# A nanobody against an AsnC/Lrp ligand-binding domain

The surface this nanobody covers is mostly one face of a helix, the loop that follows it, and the edge of a neighbouring strand. It belongs to a bacterial protein containing the ligand-binding domain of the AsnC/Lrp transcription regulators. All structures and binding outcomes described here come from computational prediction, and none has been measured.

Target sequence: MIGLILLRLEAGKEEAVLAKIKDIKGVNKVQAVFGRWDLVATVEAQDLNALTSLVIKNIRAIDGVSATETLVSTAL

Starting nanobody, 116 residues: QLQLVESGGGLVQAGGSLRLSCTASGSTYDMGWFRQGPGKEREFVAYILYSDGSKYYADSVKGRFTISRDNAKNTLYLQMNSLKSEDTAVYYCAAEDAGDYGLMVWGKGTRVTVSS

A model of the two together, with the target as the first chain:
Amino acid sequence: MIGLILLRLEAGKEEAVLAKIKDIKGVNKVQAVFGRWDLVATVEAQDLNALTSLVIKNIRAIDGVSATETLVSTAL
Amino acid sequence: QLQLVESGGGLVQAGGSLRLSCTASGSTYDMGWFRQGPGKEREFVAYILYSDGSKYYADSVKGRFTISRDNAKNTLYLQMNSLKSEDTAVYYCAAEDAGDYGLMVWGKGTRVTVSS
């Protein structure tokens, strides 16, 4: 499944956080954006539990990540 | 602003047990424990989801540590059994602030030292 992880970063830590996000297994793409969020990471995981575990264990642990939100695709 | 206060840290012999507590000053969604050992980066320990109470553990603590929360007391717990020297760290409580979407708030930490 594909998830979009929205990240807000602490000022001055953008480069360090980006480097760590790019090294996470399952992260396919990371894009800088304008607005209330700083990065959007595209993540491939086997299921919702795997995606949730990746966000908790690998992303939220990173020094410099102040907020996250997980978006998953749905059928319309 | 949401505040988190950890307690229960201390010095303990290997094989011993400790129970950490974290009291939140306001409403929280997800909550968890992270730790930072000497000269190491902060790492995930345990997490509990608000939505369904699902619990997640780092492989290194699975079977030894138990996360729980008491909503009436607004308190998160970490029961740590069979402690090893590798568990020596500052343990941080983290919570998602219910009043500010997605925002992670961190406590100041409580120190756990496991001696041989």
């Amino acid at each position: 499944m594909i998830g979009l992880i929205l990240l807000r970063l602490e000022a001055g830590k953008e480069e360090a956080v980006l480097a760590k996000i790019k090294d996470i297994k399952g992260v396919n793409k990371v894009q800088a954006v304008f607005g209330r969020w700083d990065l959007v990471a595209t993540v491939e995981a086997q299921d919702l539990n795997a995606l949730t575990s990746l966000v908790i264990k690998n992303i939220r642990a990173i020094d410099g990540v102040s907020a996250t939100e997980t978006l998953v695709s749905t059928a319309l | 602003q949401l505040q988190l206060v950890e307690s229960g840290g201390g010095l303990v012999q290997a094989g011993g047990s400790l129970r950490l507590s974290c009291t939140a000053s306001g409403s929280t969604y997800d909550m968890g424990w992270f730790r930072q050992g000497p000269g190491k980066e902060r790492e995930f320990v345990a997490y509990i989801l608000y939505s369904d109470g699902s619990k997640y553990y780092a492989d290194s603590v699975k079977g030894r540590f138990t996360i729980s929360r008491d909503n009436a007391k607004n308190t998160l717990y970490l029961q740590m059994n069979s402690l090893k020297s590798e568990d020596t760290a500052v343990y941080y409580c983290a919570a998602e602030d219910a009043g500010d979407y997605g925002l992670m708030v961190w406590g100041k930490g409580t120190r756990v030292t496991v001696s041989s």

Residues are numbered sequentially along each chain, without an antibody numbering scheme. In the starting model, binder residues F44, Y47, L49 and Y56 cover the helical patch formed by target T52, S53, I56 and K57. Binder Y47 and M104 meet target R60, while binder F34 and R42 contact target A61 in the loop. The nanobody's third variable loop, CDR3, makes main-chain hydrogen bonds to the target strand at S66 and T68, and binder E41 forms a salt bridge with target K20.

Each variant is built from the best design so far, the parent sequence, and is compared with it.

## CDR3 at the strand edge

The first edit is G102->A, and predicted affinity for the target worsens. Binder G102 pairs its backbone with that of target T68, whereas the alanine variant cannot be placed on the target with confidence. The methyl group may disturb the loop without offering a useful contact in return, but there is no reliable structure to check that against. Glycine stays.

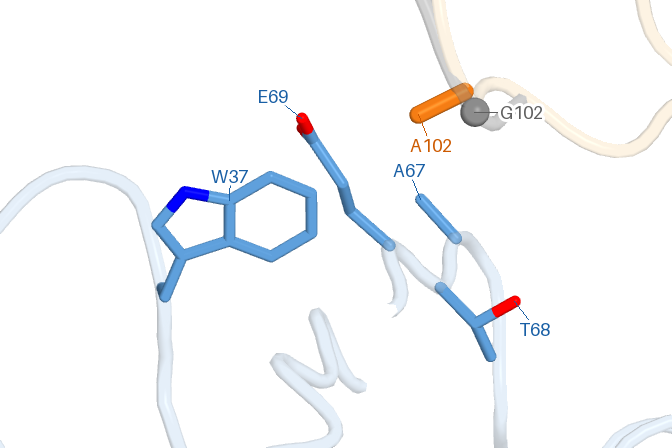
The binder edit G102->A, with the old residue in gray, the new one in orange, and target W37, A67, T68 and E69 in blue. Here and below, any dashes link polar atoms that lie close in one sampled model; some don't hold up in repeat predictions, and the text doesn't count them.

## The helix face

Think of L49->P as a large downgrade to predicted binding. The binder's leucine rests against target T52, and with proline the complex has no dependable arrangement. Proline shortens the side chain's reach, removes a backbone NH and restricts the main chain, so both packing and local structure could suffer. The edit is dropped.

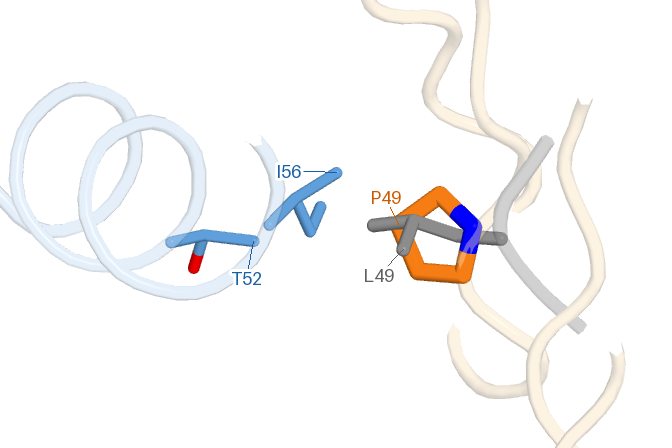
L49->P in the binder, beside target T52 and I56.

For the Y47->I variant, the modelled strength of binding shrinks sharply. Binder Y47 does two jobs, lying against target I56 and hydrogen bonding to target R60. Isoleucine remains hydrophobic but has neither the ring nor the hydroxyl, which may be why no convincing binding mode emerges. The starting design remains the parent sequence.

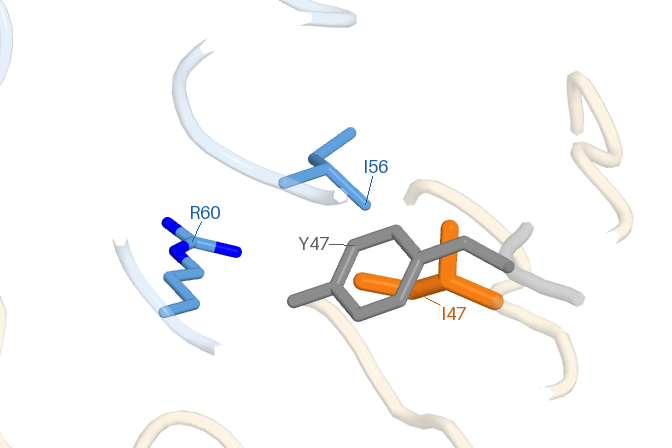
Y47->I in the binder, with target I56 and R60.

## CDR3 at the end of the helix

With Y101->K and M104->W together, the computed change in binding is a large increase. Binder position 101 only grazes target E69, as either tyrosine or lysine. At binder position 104, tryptophan keeps methionine's packing against target R60 and the main-chain bond to target S66, and adds a hydrogen bond to the R60 backbone. Target R60 also gains packing from binder F34 and a salt bridge from binder E96, although binder Y56 loses contact with target T52.

An indole suits this spot chemically, offering a broad face for the arginine and an NH for a backbone carbonyl. Better enclosure of R60 is a plausible explanation, but the edits arrive together and neither can take the credit alone. Both enter the parent sequence.

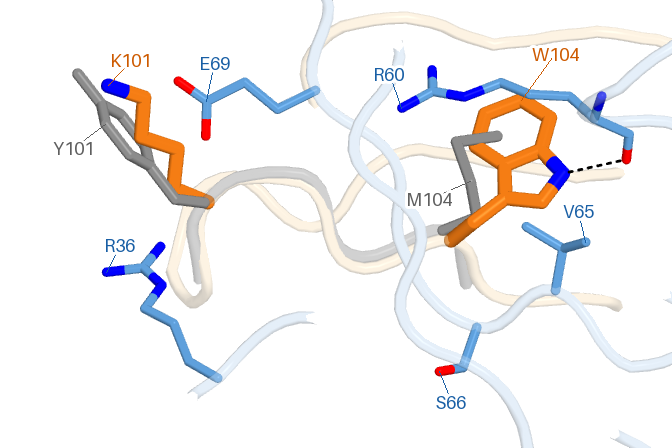
The binder edits Y101->K and M104->W, with target R36, R60, V65, S66 and E69.

## Side chains over target T52, I56 and R60

The predicted effect of Y47->V is strongly unfavorable for binding. In place of the tyrosine's contacts with target I56 and R60, there is no trustworthy docking at all. Like isoleucine, valine is branched and nonpolar, and it is probably too short to span those two residues. Tyrosine is retained.

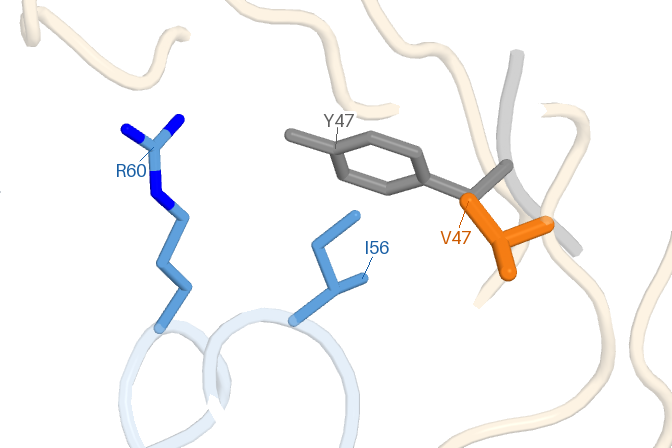
Y47->V in the binder, next to target I56 and R60.

Next comes Y47->F, and computed affinity falls steeply. Phenylalanine keeps the ring that lies on target I56 and removes only the hydroxyl, yet the binder's placement again becomes uncertain. This is a clean comparison, and it suggests that the hydrogen bond to target R60 is an important part of what tyrosine provides. The parent sequence is unchanged.

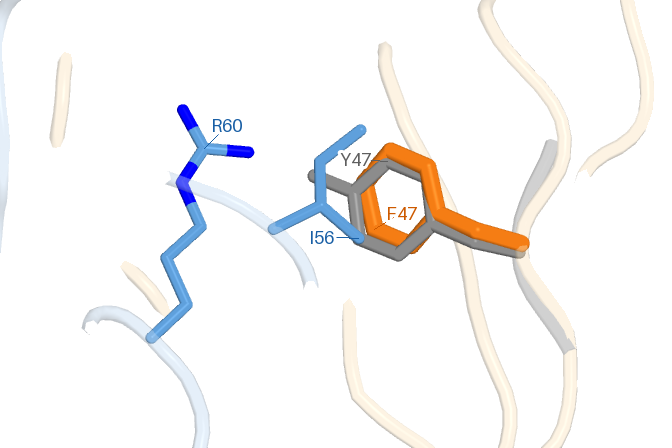
Target I56 and R60 alongside the binder edit Y47->F.

L49->Q amounts to a large downgrade in expected binding. Leucine packs against target T52, but glutamine only brushes it, and binder Y56 loses a hydrogen bond to target N49. A flexible, polar amide is presumably a poor substitute for a compact hydrocarbon against the threonine, so leucine stays.

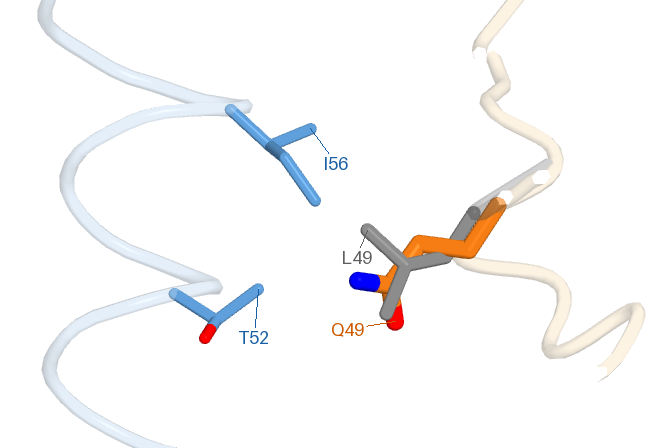
The binder edit L49->Q near target T52 and I56.

## The loop beside the strand

For the G102->E variant, the predicted strength of binding grows. Binder position 102 gives up its main-chain bond to target T68, while the new side chain forms a salt bridge with target R36 and lies against target W37. It also comes close to target E69, a like charge.

The new contacts apparently outweigh that repulsion and the lost bond. Glycine is therefore not required here, and alanine may simply have lacked the reach and charge to repay the cost of replacing it. E102 joins K101 and W104 in the parent sequence.

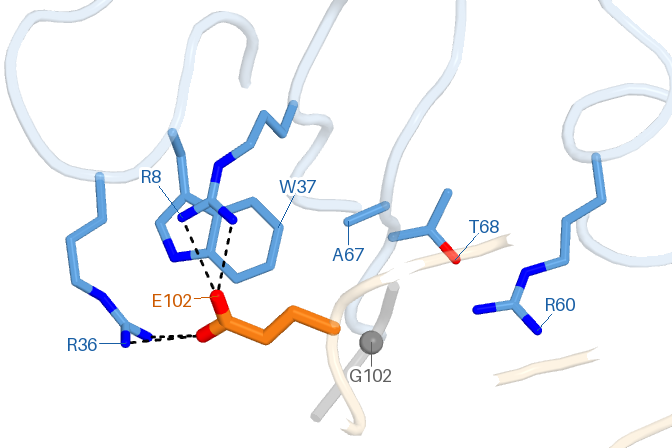
G102->E in the binder, with target R8, R36, W37, R60, A67 and T68.

## Packing along the helix

With Y56->V, the modelled change in binding is a large decrease. The binder's tyrosine covers target S53 and I56, whereas valine makes only glancing contact with target K57. The hydrogen bond from binder R42 to the backbone of target A61 also disappears, suggesting that the ring helps seat the nanobody along the helix. The edit is discarded.

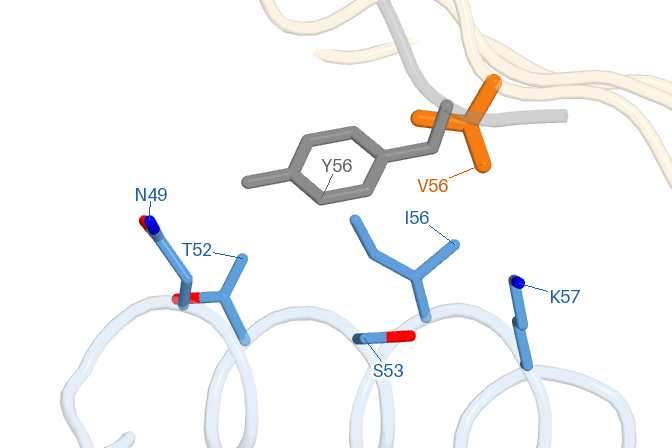
Y56->V in the binder, with target N49, T52, S53, I56 and K57.

The effect of W104->Q is predicted to be very unfavorable. Binder W104 packs against target R60 and bonds to the backbones of target R60 and S66, while the glutamine variant has no well-defined position on the target. Glutamine can also donate a hydrogen bond, so the size and rigidity of the indole probably matter. Tryptophan is kept.

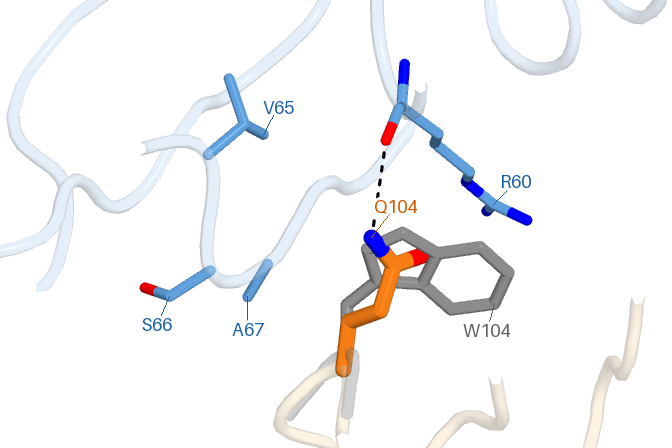
The binder edit W104->Q beside target R60, V65, S66 and A67.

The next edit is L49->V, and predicted affinity worsens greatly. The nanobody shifts on the target, and binder position 49 leaves target T52 to rest against target I2. Valine is one carbon shorter than leucine and may be unable to fill the original site. The new contact evidently does not compensate, and the variant is set aside.

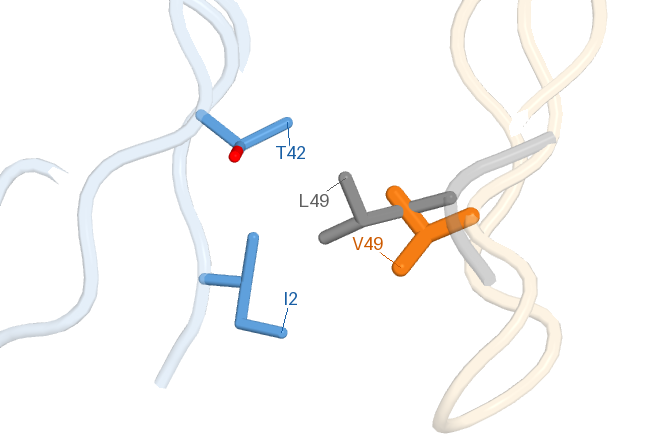
L49->V, with the old binder superposed on the new pose and target I2 and T42 drawn.

Think of L49->G as a major downgrade to modelled binding. Without a side chain, binder position 49 loses target T52 and finds no stable partner. A salt bridge that the parent sequence makes between binder D30 and target R60 is lost too, so the leucine may help position residues beyond its own patch. It stays in place.

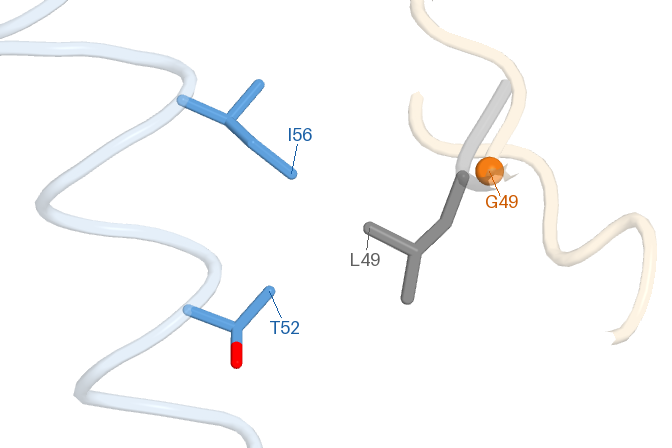
L49->G in the binder, opposite target T52 and I56.

For the L49->F variant, the computed strength of binding drops a long way. Phenylalanine keeps the contact with target T52 and also reaches target I56. However, binder Y56 loses its own packing on I56, and the bridge from binder D30 to target R60 breaks. The larger ring seems to gain its contact at a neighbour's expense, and the parent sequence keeps leucine.

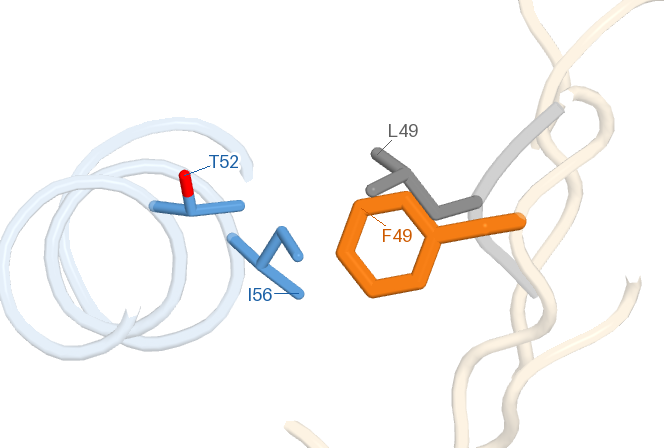
Target T52 and I56 with the binder edit L49->F.

## Across the helix and strand

With Y47->R and W104->Y combined, the predicted change in binding is a large decrease. Both original binder residues hydrogen bond to target R60, and without them no reliable complex is modelled. Arginine would bring positive charge near R60, and tyrosine would place its donor differently from an indole, but their separate costs are unknown. Neither is adopted.

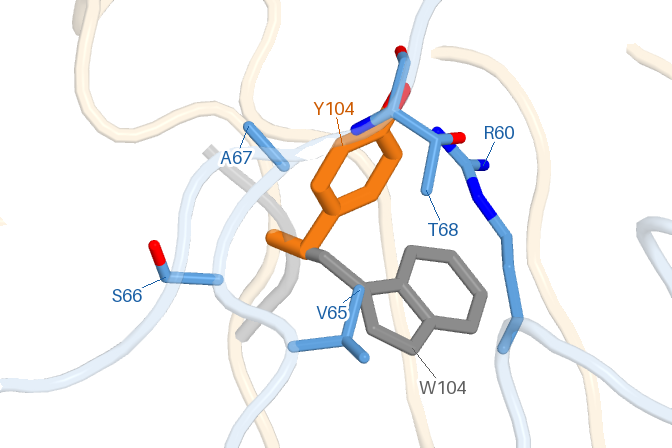
W104->Y, with the variant superposed on the earlier design's pose and target R60, V65, S66, A67 and T68 drawn.

The joint effect of E102->G and L103->Y is strongly unfavorable for predicted binding. Binder G102 recovers the main-chain bond to target T68 but gives up glutamate's contacts with target R36 and W37. Binder position 103 remains peripheral, skimming target S66 and A67 as leucine, and target R8 as well as tyrosine.

Target R36 finds other partners, a salt bridge from binder D100 and a backbone hydrogen bond from binder K101. Meanwhile, target R60 loses its salt bridge to binder E96 and its backbone bond to binder W104. Those losses may outweigh the gains, though they cannot be assigned to one edit. Both edits are dropped.

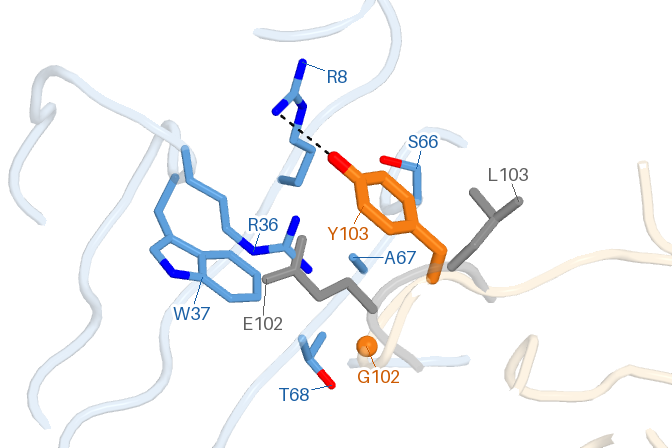
The binder edits E102->G and L103->Y, with target R8, R36, W37, S66, A67 and T68.

Next are Y47->K and Y56->S, and expected affinity is far lower. The two binder tyrosines share target I56, with Y47 also reaching target R60 and Y56 touching target S53. The variant cannot be docked with any certainty. Removing both rings probably uncovers the helix face, and lysine may also repel R60. Both tyrosines stay.

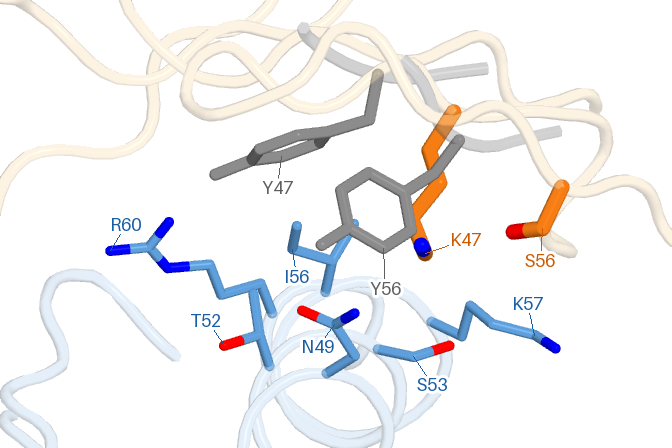
Y47->K and Y56->S in the binder, with target N49, T52, S53, I56, K57 and R60.

## The target's arginines

D30->G is a large downgrade to computed binding. Binder D30 pairs with target R60, and its replacement leaves the complex poorly defined. Loss of the salt bridge is the simplest reading, although glycine could also loosen the binder's first variable loop. Aspartate is retained.

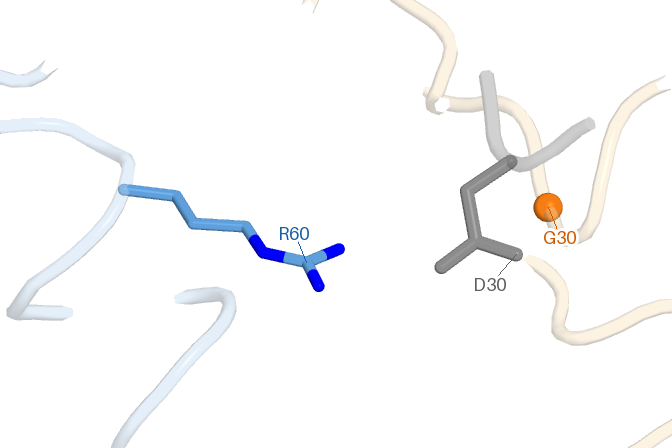
The binder edit D30->G beside target R60.

For the variant carrying D30->Y and E102->R, the predicted strength of binding shrinks greatly. The edits remove acidic partners of target R60 and R36, respectively, and no credible placement remains. Binder R102 might in principle pair with target E69, but it would also face target R36. The two effects cannot be separated here, and neither edit is kept.

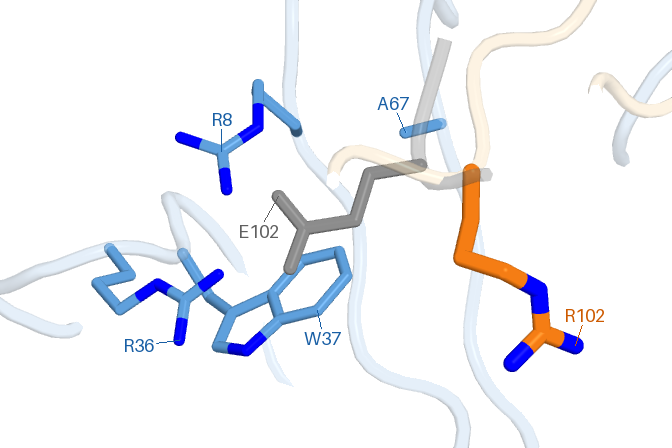
E102->R in the binder, with target R8, R36, W37 and A67.

## What the target surface asks of a binder

The best design overall carries Y101->K, G102->E and M104->W. It is predicted to bind far better than the starting nanobody, with moderate confidence in the modelled interface.

Final sequence: QLQLVESGGGLVQAGGSLRLSCTASGSTYDMGWFRQGPGKEREFVAYILYSDGSKYYADSVKGRFTISRDNAKNTLYLQMNSLKSEDTAVYYCAAEDAGDKELWVWGKGTRVTVSS

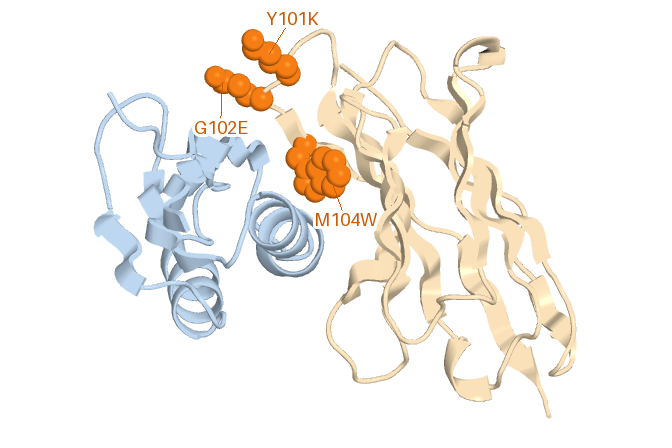
The whole final complex, with the target in pale blue, the binder in pale orange, and side chains that differ from the start as orange spheres.

The predictions favor a binder that surrounds target R60 with several kinds of chemistry. Binder D30 and E96 supply negative charge, Y47 supplies a hydroxyl on an aromatic ring, and F34 and W104 supply packing. Tryptophan at 104 also links the R60 backbone to the target strand at S66. Nearby, glutamate is favored at binder position 102, where it reaches target R36 and W37. Binder K101 makes little contact, and its own contribution is unresolved.

Along the helix, the models favor tyrosine at binder position 56 over target S53 and I56, and leucine at binder position 49 against target T52. That leucine appears closely fitted, since smaller, larger, polar and proline replacements all fare much worse. Binder E41, R42, F44 and W106 complete the interface, but like F34 and E96 they are untested by edits.

The changes to avoid, by these predictions, are trimming the aromatic residues at binder positions 47, 56 and 104, even by the single hydroxyl of Y47, and removing the acids that face the target's arginines. Positive charge facing those arginines also looks unpromising, though it appears only in paired edits. Added bulk is disfavored where it displaces a neighbour or disturbs the contacts around target R60.